Biochemist: Which surface of the target, a bacterial sorbitol dehydrogenase, does this 94-residue minibinder cover?

The target sequence: MSERLTSFIALSSALTGFNAMQLHATDLAETYLSLLDQIVPIDIVNDLIDGFKELPANRDGEPLPAILRDPQLGPIARNVIMLWYCGTWQQLPAGWRTAFGASPLDKTHLVSGAAYQAGLQWLAAGAHPPGAKQQGFGAWALAPAGG

The starting binder: DDDDDDDDDDSSAKKRLRNIAAALEEEAKKVKDPKLAELLRKLAKAIKQYIKGGGSSDDAEEIAEILGDVIRLALQTDDEDAIMFLLRIMRRRQ

Structure prediction before any mutation:
């Protein structure tokens, strides 16, 4: 796995609250990083990933609000959350598109059936998308890790 | 005595879900977008129905669908407090 992909998974873990192993298990990290590269200018994608990597060793939420507030990086970070939880890309705001540019692929859409089925929304609720089966309560019902 | 790992794991899970539902209802009072407020209340109601129904897969599926709608709508808003609330909720499972 490339260093860039590993860094994207670490960013995704911070944004979603799921650990790197859970995200890796979806088999969608390459798909989502590739989609970002196709829609968003690559230097901006790199700024998001590198900006997260250069956060202080203490990553407990403080740096995430700064990223989420950033007018360039914030809308992309919000889309990363939407990709992982819902399998969907949301068209970037018109002001963002005017300021920084996005490819014609920047349209609201479901990425794929596999992305939908792997959405963290299902895992959080202890549900399964149609055609899959799981038991028990979802991640929200479990005791928080580390107390 | 300090090992409170009793046979009420199912009851403890319901208590945690009730706490999440209560937090959603409180956030619904604070958010500025009335559509987001409605979705947060709908999510809380779906969680309460899941608890009452004994944890059915149909009820869990409804929770997951509403959660997806909440995430998509909240992340489209400028309501920083709502976004930070969702991040806090999602991180509870770490």
């Amino acid at each position: 796995m490339s260093e860039r992909l590993t860094s994207f998974i670490a960013l995704s873990s911070a944004l979603t609250g799921f650990n790197a192993m859970q995200l890796h298990a979806t088999d969608l990290a390459e798909t989502y990083l590739s989609l970002l590269d196709q829609i968003v200018p690559i230097d901006i994608v790199n700024d998001l990933i590198d900006g997260f990597k250069e956060l202080p060793a203490n990553r407990d939420g403080e740096p995430l609000p700064a990223i989420l507030r950033d007018p360039q990086l914030g809308p992309i970070a919000r889309n990363v959350i939407m990709l992982w939880y819902c399998g969907t890309w949301q068209q970037l705001p018109a002001g963002w598109r005017t300021a920084f540019g996005a490819s014609p692929l920047d349209k609201t859409h479901l990425v794929s059936g596999a992305a939908y089925q792997a959405g963290l929304q299902w895992l959080a609720a202890g549900a399964h998308p149609p055609g899959a089966k799981q038991q028990g309560f979802g991640a929200w019902a479990l005791a928080p890790a580390g107390g | 005595d300090d090992d409170d790992d009793d046979d009420d794991d199912d009851s403890s899970a319901k208590k945690r879900l009730r706490n999440i539902a209560a937090a959603l209802e409180e956030e619904a009072k604070k958010v500025k977008d009335p559509k987001l407020a409605e979705l947060l209340r709908k999510l809380a109601k779906a969680i309460k129905q899941y608890i009452k129904g004994g944890g059915s897969s149909d009820d869990a599926e409804e929770i997951a669908e509403i959660l997806g709608d909440v995430i998509r709508l909240a992340l489209q808003t400028d309501d920083e407090d709502a976004i930070m609330f969702l991040l806090r909720i999602m991180r509870r499972r770490q």

Structural biologist: A largely helical, nonpolar patch around target M82, Y85 and W122, with charge at target R69 and R78. The binder's third and fourth helices lie across it. Structures and outcomes alike are computed here, not measured.

Biochemist: What happens to binding with E61P+G68M?

Structural biologist: It is predicted to get much weaker. In helix 3, M68 reaches target C86, but binder A64 loses its backbone hydrogen bond to target Q121, and binder E65 leaves target W122. Proline may distort the helix, or methionine may crowd it.

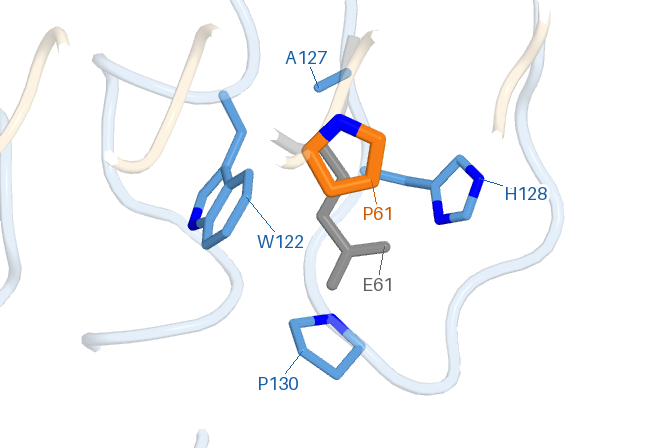
E61P near target W122, A127, H128 and P130, with the old side chain gray, the new orange and the target blue. In every panel, a dashed line is a polar contact in that particular model; the text follows the consensus of the predictions, so the two can differ.

Biochemist: Does E61K+A64M+R93K tighten or loosen the modelled complex?

Structural biologist: It loosens it. M64 spreads from target W122 to A125, A127 and F137, but the binder shifts. Neither lysine holds a contact, whereas R93 rests against target F18 and A124.

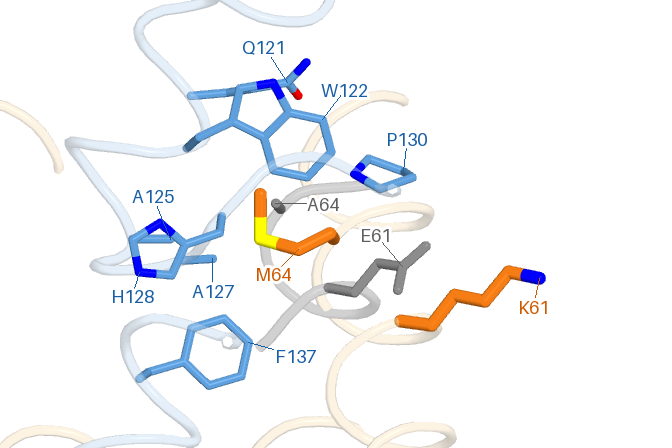
A64M+E61K beside target W122, A127 and F137.

Biochemist: Does R88K+M90A give the target a stronger partner?

Structural biologist: Yes, a stronger predicted partner, and this mutant becomes the working design. In helix 4, position 88 stays unengaged and A90 still meets target Y85. The binder resettles, perhaps because alanine leaves room: its L87 reaches target Y85, and its L75 backbone hydrogen-bonds to target R78.

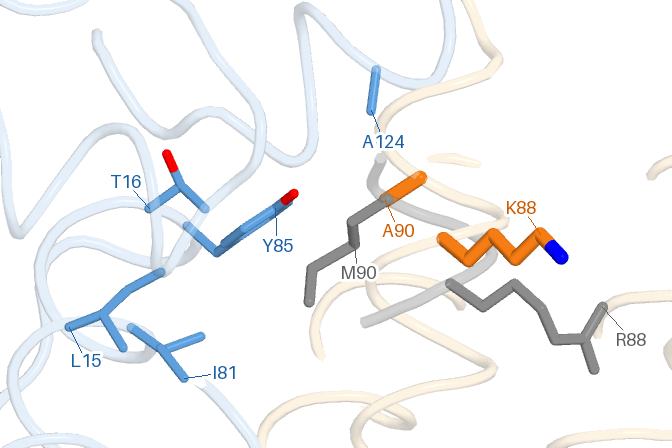
M90A+R88K with target I81, Y85 and A124.

Biochemist: Would binding suffer with E61H+L67R+T77E?

Structural biologist: Yes, badly, in the model. H61 trades target P130 for W122, and R67 hydrogen-bonds to target Y85, but binder L87 and A90 leave that ring. Loop residue 77 loses its backbone bond to target R78. A charge at 67 may suit these nonpolar surroundings poorly.

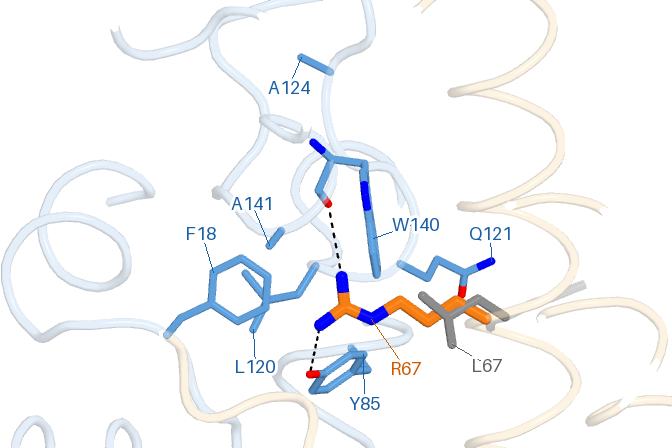
L67R among target F18, Y85, Q121 and A124.

Biochemist: What happens if we go with R91Y+R93H?

Structural biologist: Predicted binding falls steeply. Near the binder's end, Y91 keeps target G17 and adds G61 through P63, but the binder moves. H93 lacks arginine's hold on target A124 and A125, possibly for want of reach.

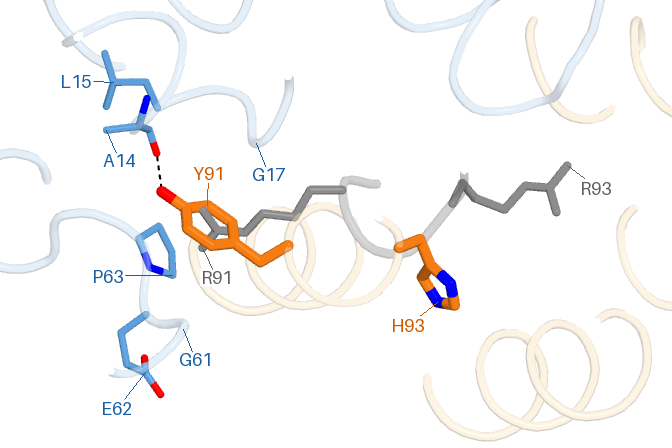
R91Y+R93H near target A14, G17 and E62, with the old binder laid onto the new pose.

Biochemist: Does A60D+A64F+R72E tighten or loosen the complex?

Structural biologist: It loosens it greatly in the prediction, with no reliable placement to read contacts from. In the working design, the alanines sit against target A127 and W122, and R72 against target M82 and C86. Added bulk or negative charge might disrupt that fit.

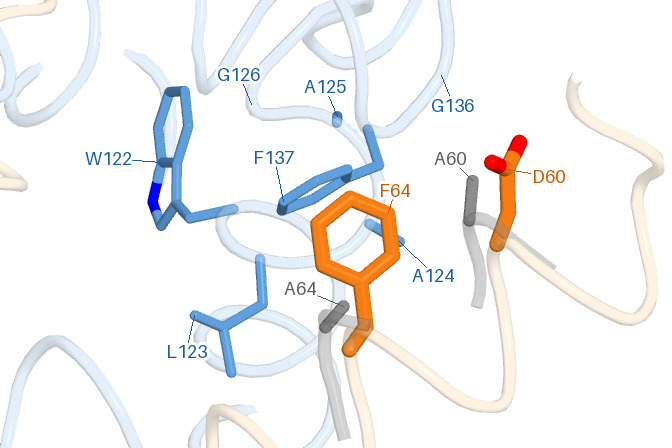
A64F+A60D with target W122, A125 and F137.

Biochemist: Is E61A+L67A+I83L a stronger partner than the working design?

Structural biologist: No, a far weaker one, as computed. A61 gives up target P130, A67 loses leucine's faint touch on target Q121 and A124, and L83 only grazes target L68. The binder shifts, suggesting that these modest contacts together help seat it.

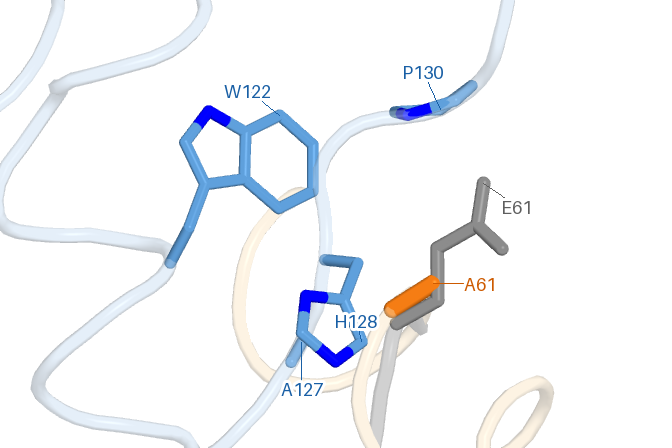
E61A beside target W122, H128 and P130.

Biochemist: If S57Q+E65I+R93M were made, would binding suffer?

Structural biologist: No, it is predicted to improve, making this the working design. Unlike serine, Q57 reaches the target, hydrogen-bonding to H128 and the G126 backbone. I65 offers target W122 a nonpolar neighbor, while M93 keeps target A124 and A125 without arginine's hydrogen bond. Binder E80 gains a salt bridge to target R78. No edit can be credited alone.

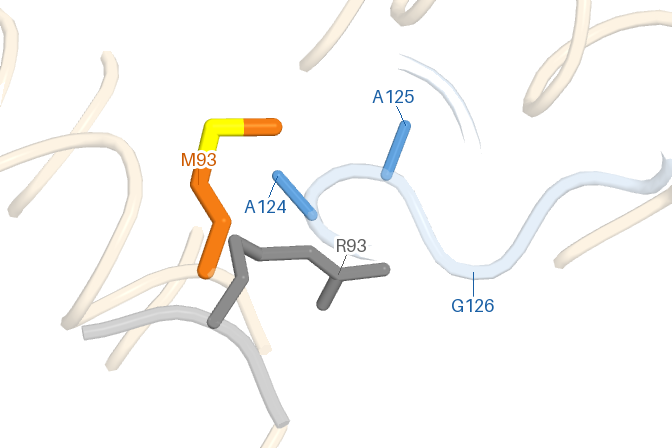
R93M beside target A124, A125 and G126.

Biochemist: What does A60K+L67F+A90I do to binding?

Structural biologist: Modelled binding gets weaker. K60 stays on target A127, and both F67 and I90 touch target Y85, but binder L87 leaves it and the E80 salt bridge disappears. The larger side chains may crowd that tyrosine.

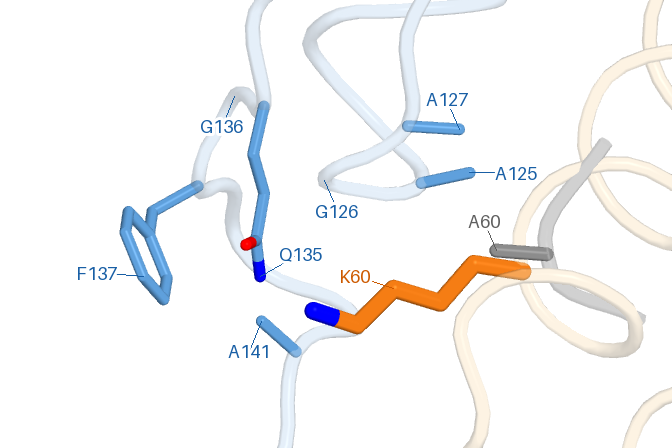
A60K near target A125, A127 and F137.

Biochemist: Is the modelled complex tighter or looser with G68S+L75P?

Structural biologist: Much looser. S68 meets target Q121, which loses its hydrogen bond to binder A64. P75 keeps target R78 and M82 but drops I81, and proline probably strains helix 3.

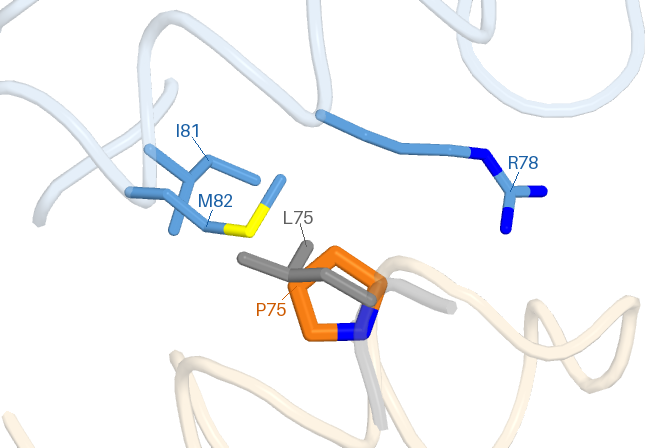
L75P against target R78, I81 and M82.

Biochemist: Does I63V+A82S make a stronger partner?

Structural biologist: No, about an equivalent one by prediction, so the working design stands. The shorter V63 still reaches target A125, and neither alanine nor serine at binder position 82 engages the target.

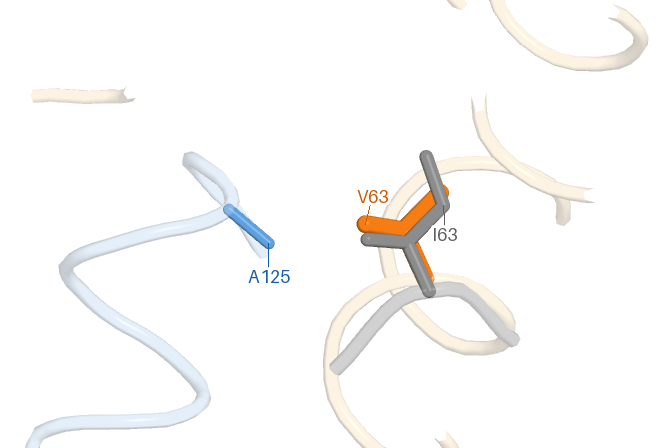
I63V next to target A125.

Biochemist: Would G68W+T77A+L87M hurt binding?

Structural biologist: Yes, the computed loss is large. W68 touches target C86, and M87 exchanges target Y85 for L15. The binder moves, breaking backbone bonds from its positions 75 and 77 to target R78, and from 64 to target Q121. Tryptophan may need space that glycine does not.

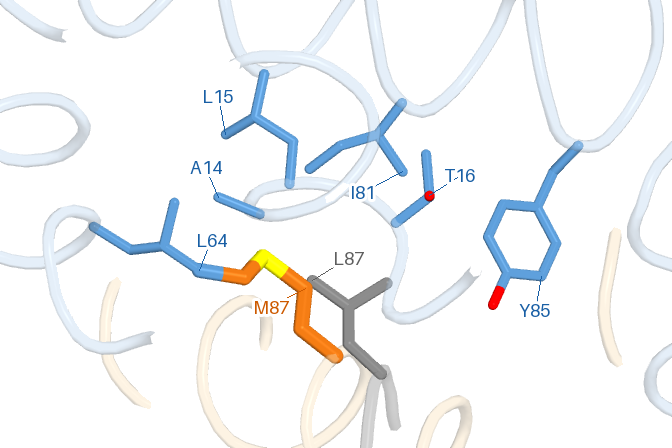
L87M among target L15, I81 and Y85.

Biochemist: What happens with R72H+D81L+I83L?

Structural biologist: Binding is expected to weaken. H72 gives up target C86 while hydrogen-bonding to target Q90. Binder L81 finds no partner, and L83 adds contact with target R78, whose salt bridge to binder E80 vanishes. Those losses may outweigh the gains.

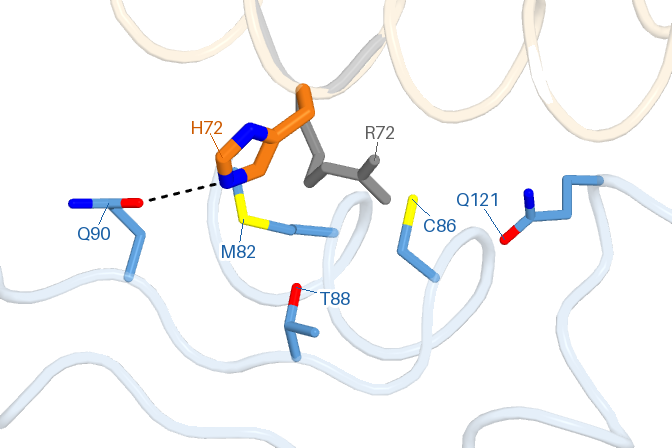
R72H near target M82, C86 and Q90.

Biochemist: Does L75M+M84E tighten or loosen things?

Structural biologist: Neither; predicted binding is roughly unchanged, and the edits are not kept. M75 covers target R78, I81 and M82 as leucine does, though without the backbone bond. E84 leaves target L64 and L68 but forms a salt bridge with target R69, which may compensate.

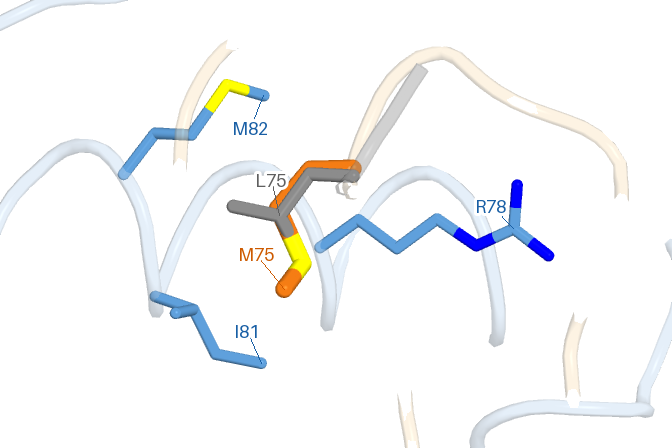
L75M against target R78, I81 and M82.

Biochemist: Does the target get a stronger partner in E80D+M93A?

Structural biologist: No, a much weaker one in the model. D80 retains the salt bridge to target R78 but leaves target L68 and R69, while A93 loses target A124 and A125. Both side chains may simply be too short.

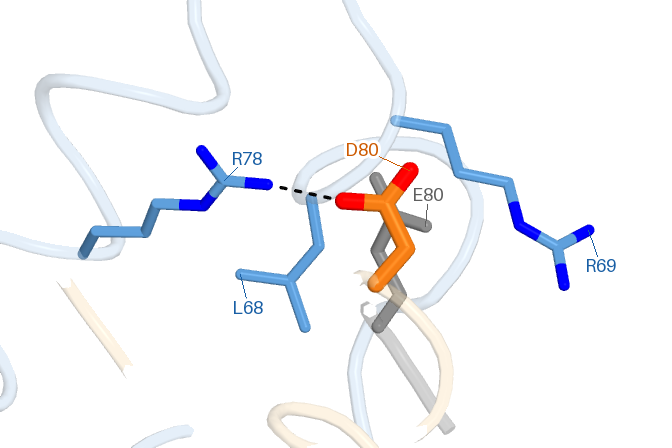
E80D with target L68, R69 and R78.

Biochemist: Would binding suffer with R72Y+E80Q+D81A?

Structural biologist: Yes, it is predicted to. Y72 keeps target M82 but swaps C86 for Q90, and binder position 81 remains unengaged. Neutral Q80 cannot form the salt bridge to target R78, which also loses its bonds to the binder backbone, plausibly loosening that edge.

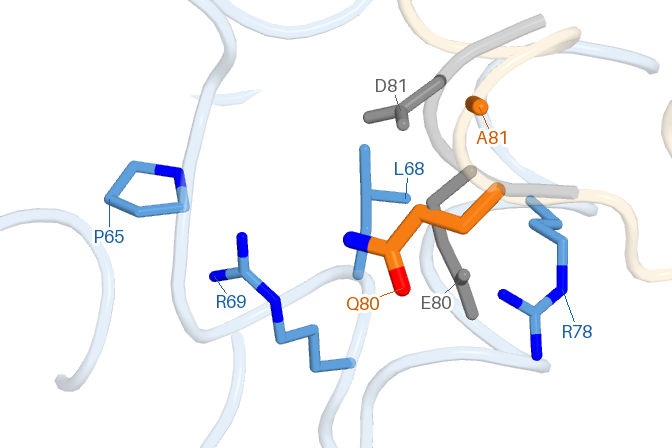
E80Q+D81A near target P65, L68, R69 and R78.

Biochemist: Which design comes out best overall?

Structural biologist: The one carrying S57Q+E65I+R88K+M90A+R93M, predicted to bind far better than the start, with a confidently modelled interface.

Its sequence: DDDDDDDDDDSSAKKRLRNIAAALEEEAKKVKDPKLAELLRKLAKAIKQYIKGGGSQDDAEEIAIILGDVIRLALQTDDEDAIMFLLKIARRMQ

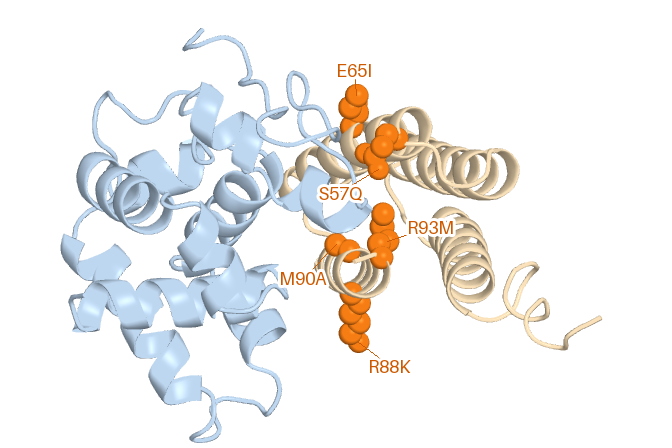
The final complex, with the target pale blue, the binder pale orange and side chains changed from the start as orange spheres.

Biochemist: So what does this target want from a binder?

Structural biologist: The predictions favor a nonpolar center, with binder I71, L87 and a small A90 around target Y85, and leucine or methionine at 75 over target I81 and M82. Further along, they favor alanines at binder 60 and 64, I65 against target W122, and a long side chain such as methionine at 93. Polar links come from binder Q57 to target H128, and from binder E80 and the backbone around T77 to target R78. Valine at binder 63 and glutamate at 84 appear tolerated.

They disfavor prolines in helix 3, bulk at binder 64 or 68, shortening at 80 or 93, and replacing binder E61, L67 or R72. Since every mutant combines edits, each of these preferences remains an inference.